Engineer: The target is a proteasome alpha subunit from the Patescibacteria group, and the site is a largely hydrophobic surface of helices and loops.

Target sequence: MRVYTHFDNIALAPIRELVASMPRPLNGVVNLSSWHGTTIAAFLVDNGRSIVAVSDGKVSEGQLLYAASLDFPKVIEVDRSTVMLIAGAAGFAVLYSKILKNWVETMERVREERLSARAKVNMLSRILRESLPLAASGFPVVAILATFDKRKGARIFLFTPDGSNVRRKTYAILGSGKVSEASLLDNWRADMSREEGIGYAKKLIRTAAQLDTATGGQIFIKVLDENGVESVDGGRASE

Starting minibinder: SKEAKFAEPFLNWFERIVIKRFKSKKGKKKKKKKKTEEFLNEALYLVLKVLKEYFKKKGDDKNVKKADYLLNLLLKI

Analyst: All structures and effects here come from comparing computed predictions, with nothing measured. Each variant carries replacements in the binder and is judged against the reference, the best design so far.

Engineer: I need a binder at least as good as the reference. Does p.Phe10Gly/p.Thr36Ile/p.Glu42Gln/p.Lys58Leu clear that bar?

Analyst: No, it is predicted to fall far short, with no reliable placement on the target. Glycine removes the first-helix ring lying against target Leu26 and Phe139, and glutamine removes the charge paired with target Lys98. Either loss could matter, but neither is isolated.

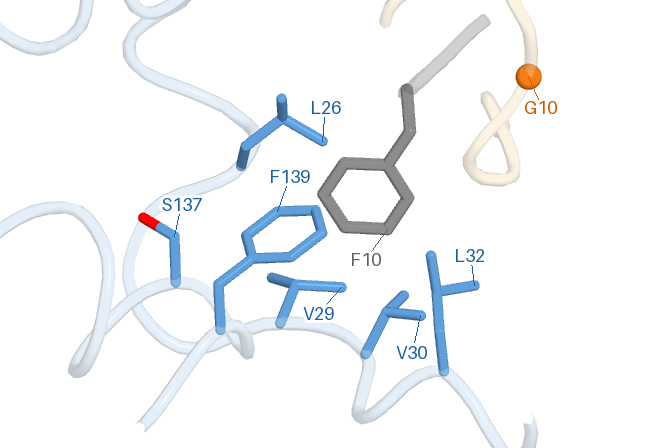
p.Phe10Gly overlaid on the reference pose near target Leu26 and Phe139, with the old side chain gray, the new orange and target residues blue. These views use one predicted model apiece and draw its polar contacts as dashes; only those that persist from model to model count as bonds in the text.

Engineer: Does p.Val50Gln weaken or strengthen the grip?

Analyst: Neither, the predicted grip is essentially unchanged. On the second helix, the longer glutamine rests against target Tyr66, which valine only grazes. The added contact brings no clear benefit, so the reference stays.

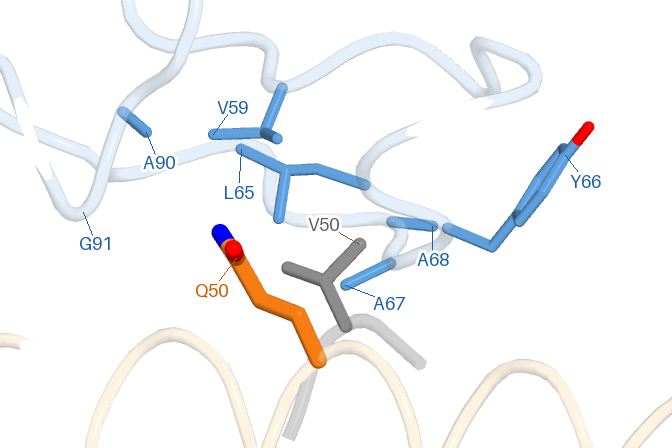
p.Val50Gln with target Val59, Tyr66 and Ala90.

Engineer: Briefly: p.Glu3Thr/p.Ile17Arg/p.Glu37Ile and binding?

Analyst: Predicted binding is severely impaired, and the binder's position becomes uncertain. Binder Ile17 brushes target Leu18 and Ser21, where a long, charged arginine may fit poorly, though the other replacements could contribute.

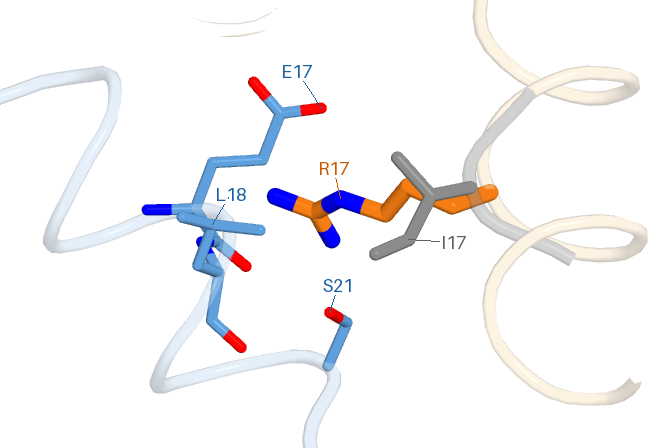
p.Ile17Arg overlaid on the reference pose near target Glu17, Leu18 and Ser21.

Engineer: Does p.Lys34Arg/p.Leu40Glu/p.Ala43Tyr/p.Lys57Gly at least match the reference?

Analyst: No, it is predicted to be far worse, with no dependable pose. In the reference, binder Leu40 meets target Pro14 and Leu18, and binder Ala43 meets target Leu95. Glutamate plausibly buries a charge in this nonpolar patch, while tyrosine may crowd it.

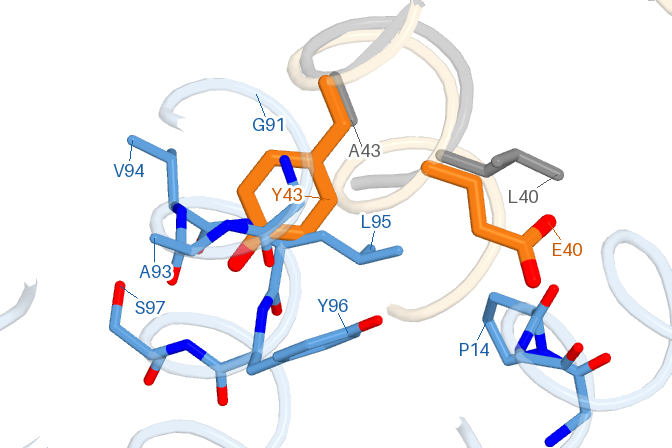
p.Leu40Glu/p.Ala43Tyr overlaid on the reference pose near target Pro14, Phe92 and Leu95.

Engineer: Does p.Arg21His loosen or tighten the grip?

Analyst: It tightens the predicted grip and becomes the reference. On the first helix, arginine's salt bridge to target Glu17 gives way to a hydrogen bond and packing from histidine. Binder Lys20 takes over the bridge, and binder Arg16 replaces Trp13 in bonding to the target's Ser21 backbone. The compact ring may leave its neighbours room to engage.

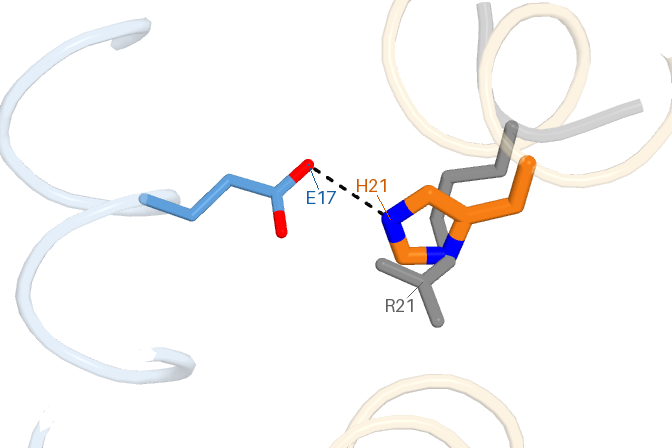
p.Arg21His with target Glu17.

Engineer: In short, p.Phe14Leu/p.His21Arg/p.Phe39Tyr and binding?

Analyst: Predicted binding drops sharply. Binder Leu14 loses the ring's contacts with target Phe92 and Phe139, and binder Tyr39 loses target Ile99. Restored Arg21 pairs with target Glu17 in place of binder Lys20. The blame cannot be divided among these changes.

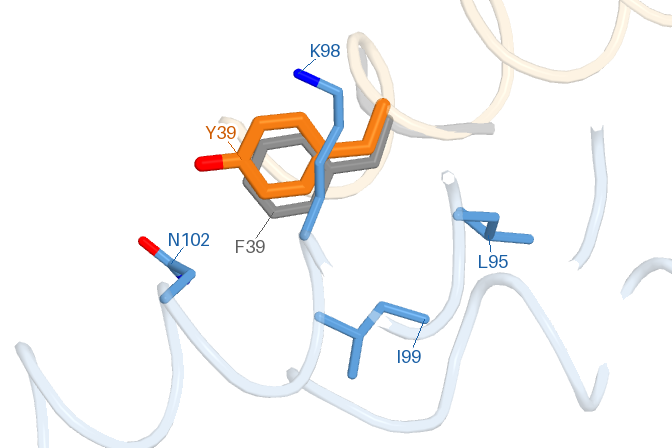
p.Phe39Tyr with target Lys98, Ile99 and Asn102.

Engineer: Does p.Thr36Tyr clear the bar set by the reference?

Analyst: Yes, it is predicted to surpass it, and is carried forward. On the second helix, threonine touches just target Pro14. Tyrosine also reaches target Ile10, Ala11, Ile99 and Asn102, and hydrogen-bonds to Asn102 and the Trp103 backbone. A broad ring with a polar tip seems to suit a nonpolar hollow that offers hydrogen-bond partners.

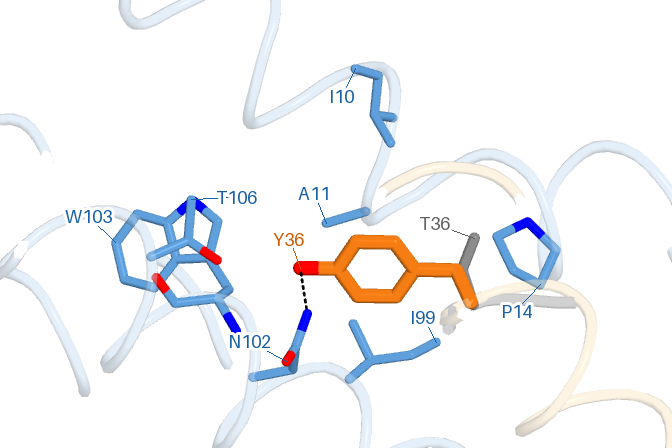
p.Thr36Tyr with target Ile10, Pro14, Asn102 and Trp103.

Engineer: Is the grip weaker or stronger with p.Lys31Glu/p.Leu46Ile/p.Tyr54Phe?

Analyst: Stronger, as modelled, so all three are kept. Binder Ile46 retains target Gly91 and Val94 and adds Phe72, perhaps through its different branching. The binder's loop position 31 makes no lasting contact, and its position 54 stays against target Leu64. No replacement can take sole credit.

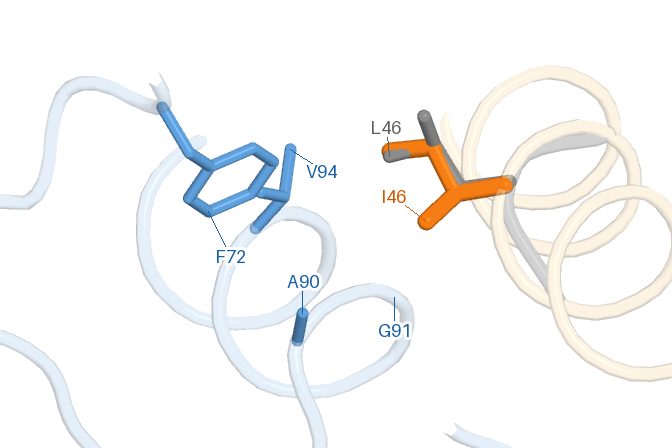
p.Leu46Ile with target Phe72, Gly91 and Val94.

Engineer: Briefly: p.Ala7Ile/p.Lys20His/p.Lys32Asn/p.Tyr36Ile and binding?

Analyst: Predicted binding is greatly impaired, and no trustworthy complex emerges. Isoleucine cannot supply the hydrogen bonds of binder Tyr36, and mostly neutral histidine is a poor substitute for lysine opposite target Glu17. Those losses probably outweigh any relief from removing binder Lys32's positive charge near target Arg109.

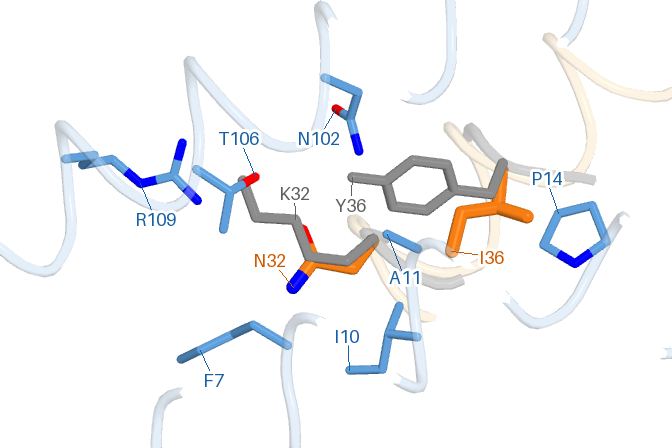
p.Lys32Asn/p.Tyr36Ile overlaid on the reference pose near target Ile10, Asn102 and Arg109.

Engineer: Is p.Arg16Trp at least as good as the reference?

Analyst: No, it falls far short in the prediction. Tryptophan lies against target Ser21 but loses arginine's hydrogen bond to that backbone, which binder Trp13 picks up. Binder Lys20 also loses target Glu17, and binder Leu40 loses target Leu95, suggesting that arginine helps seat both helices.

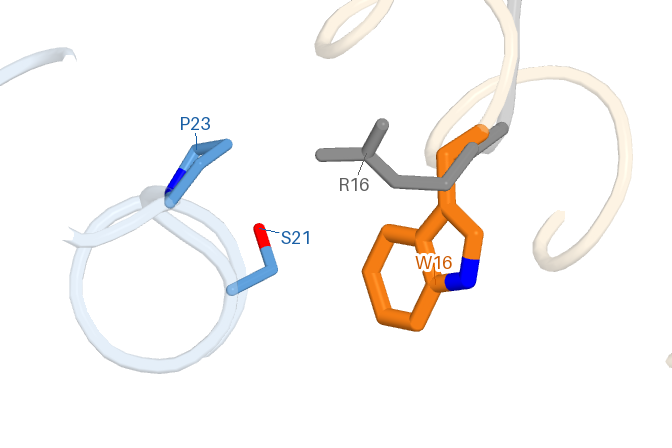
p.Arg16Trp with target Ser21 and Pro23.

Engineer: Does p.Tyr36Asn weaken or strengthen the hold?

Analyst: It weakens the predicted hold. Asparagine keeps target Pro14 and hydrogen-bonds to the target's Ile10 backbone, but gives up tyrosine's wider packing and its bonds to target Asn102 and Trp103. Polarity without the ring's reach appears insufficient.

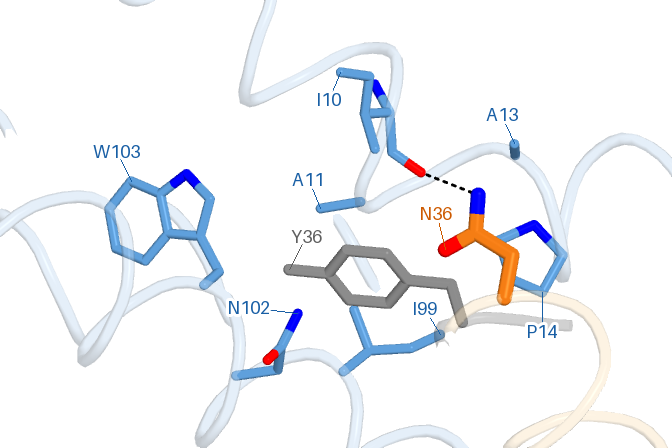
p.Tyr36Asn with target Ile10, Pro14 and Asn102.

Engineer: p.Lys32Tyr/p.Glu42Asp/p.Ala43Leu and binding?

Analyst: A large predicted loss. Binder Tyr32 gains target Ile10, and the shorter Asp42 still pairs with target Lys98. Leucine reaches target Leu18 and Phe92 where alanine meets Gly91, but binder Phe14 loses both aromatic partners and binder Leu40 loses target Leu95. Bulk at position 43 may wedge the surfaces apart.

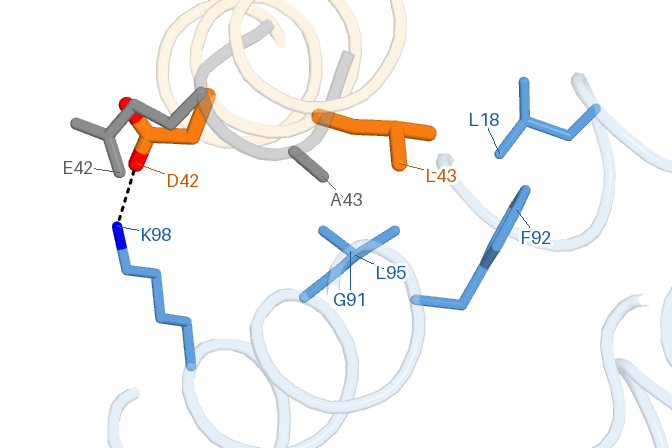
p.Glu42Asp/p.Ala43Leu with target Leu18, Phe92 and Lys98.

Engineer: Does p.Val50Gln, made on the current reference, clear the bar?

Analyst: Yes, it roughly matches it in the prediction, but is not adopted. Glutamine trades a faint contact with target Tyr66 for faint ones with Val59 and Ala90, suggesting a tolerant position.

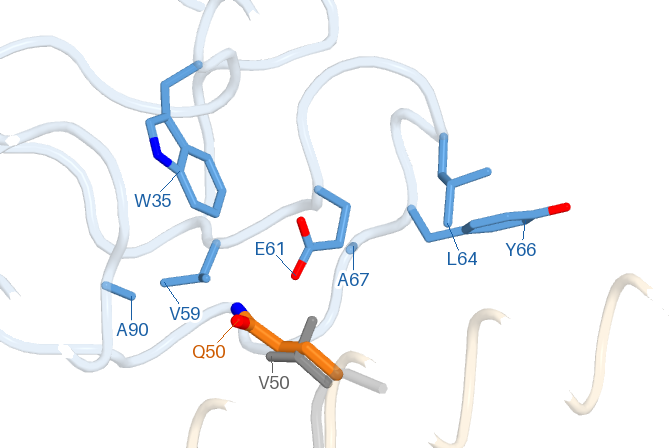
p.Val50Gln with target Val59, Tyr66 and Ala90.

Engineer: Does p.Phe14Tyr/p.His21Lys/p.Phe39Trp loosen or tighten the grip?

Analyst: It greatly loosens the predicted grip, leaving the pose unresolved. Tyrosine brings a hydroxyl toward target Phe92 and Phe139, lysine replaces the ring bonded to target Glu17, and tryptophan needs more room beside target Lys98 and Asn102. Any of these could be responsible.

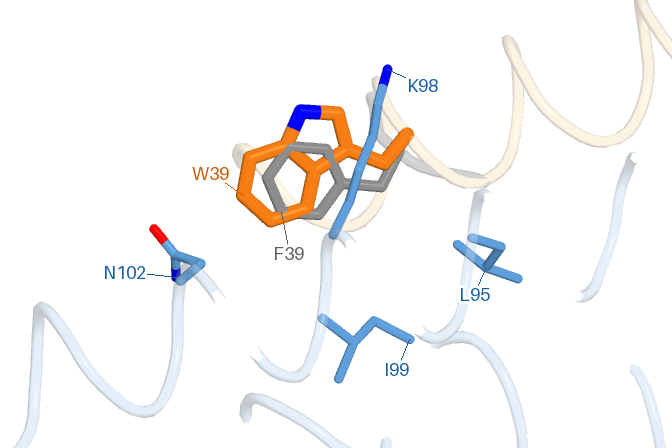
p.Phe39Trp with target Lys98, Ile99 and Asn102.

Engineer: Briefly: p.Val47Asn/p.Lys49Ser/p.Val50Gln/p.Glu53Ala and binding?

Analyst: Predicted binding improves, making this the reference. Binder Ala53 gains target Tyr66, while Asn47 only skims target Phe92, which valine presses against. Binder Gln50 touches lightly and Ser49 has no steady partner. On the first helix, Pro9 gains target Pro23, and Trp13 gains target Phe92 and a hydrogen bond to the target's Leu18 backbone. The binder may settle better overall, but the contacts single out no cause.

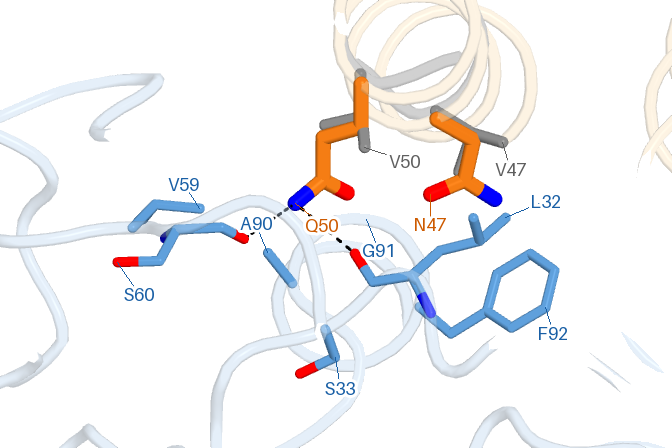
p.Val47Asn/p.Val50Gln with target Val59, Gly91 and Phe92.

Engineer: Does p.Phe6Met/p.Phe14Leu/p.Ile46Leu/p.Gln50Glu measure up to the reference?

Analyst: No, it is predicted to fall short. Binder Leu14 again loses target Phe92 and Phe139, and binder Leu46 exchanges target Phe72 and Ala90 for Tyr66. The methionine and glutamate make only glancing contacts. Lost aromatic packing is a plausible cause.

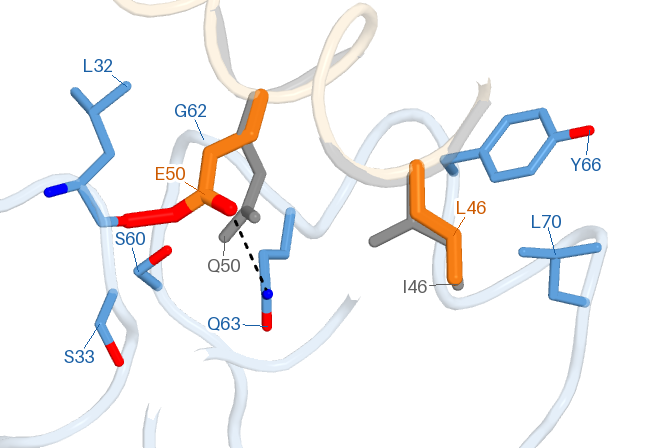
p.Ile46Leu/p.Gln50Glu with target Leu32, Gly62 and Tyr66.

Engineer: Which design comes out best?

Analyst: The one combining p.Arg21His/p.Lys31Glu/p.Thr36Tyr/p.Leu46Ile/p.Val47Asn/p.Lys49Ser/p.Val50Gln/p.Glu53Ala/p.Tyr54Phe. It is predicted to bind far better than the start, with a confidently modelled interface.

Its sequence: SKEAKFAEPFLNWFERIVIKHFKSKKGKKKEKKKKYEEFLNEALYINLSQLKAFFKKKGDDKNVKKADYLLNLLLKI

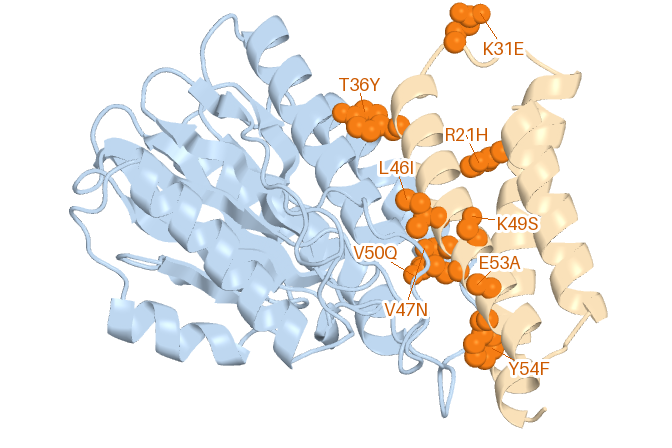
The final complex, with the target pale blue, the binder pale orange and side chains that differ from the start as orange spheres.

Engineer: What does this target want from a binder?

Analyst: On the first helix, the predictions favor aromatic Phe10, Trp13 and Phe14 around target Phe139, with polar Arg16, Lys20 and His21 engaging target Ser21 and Glu17. On the second, they favor tyrosine at 36 for packing and hydrogen bonds, hydrophobic Phe39, Leu40 and Ile46, a small residue at 43, and an acid at 42 opposite target Lys98. Binder position 50 accepts valine or glutamine.

Single replacements give the clearest support to binder Arg16, His21 and Tyr36, and argue against tryptophan at 16 or a small polar residue at 36. Combined variants suggest, less firmly, avoiding ring loss at 10 or 14, charge at 17 or 40, and extra bulk at 39 or 43.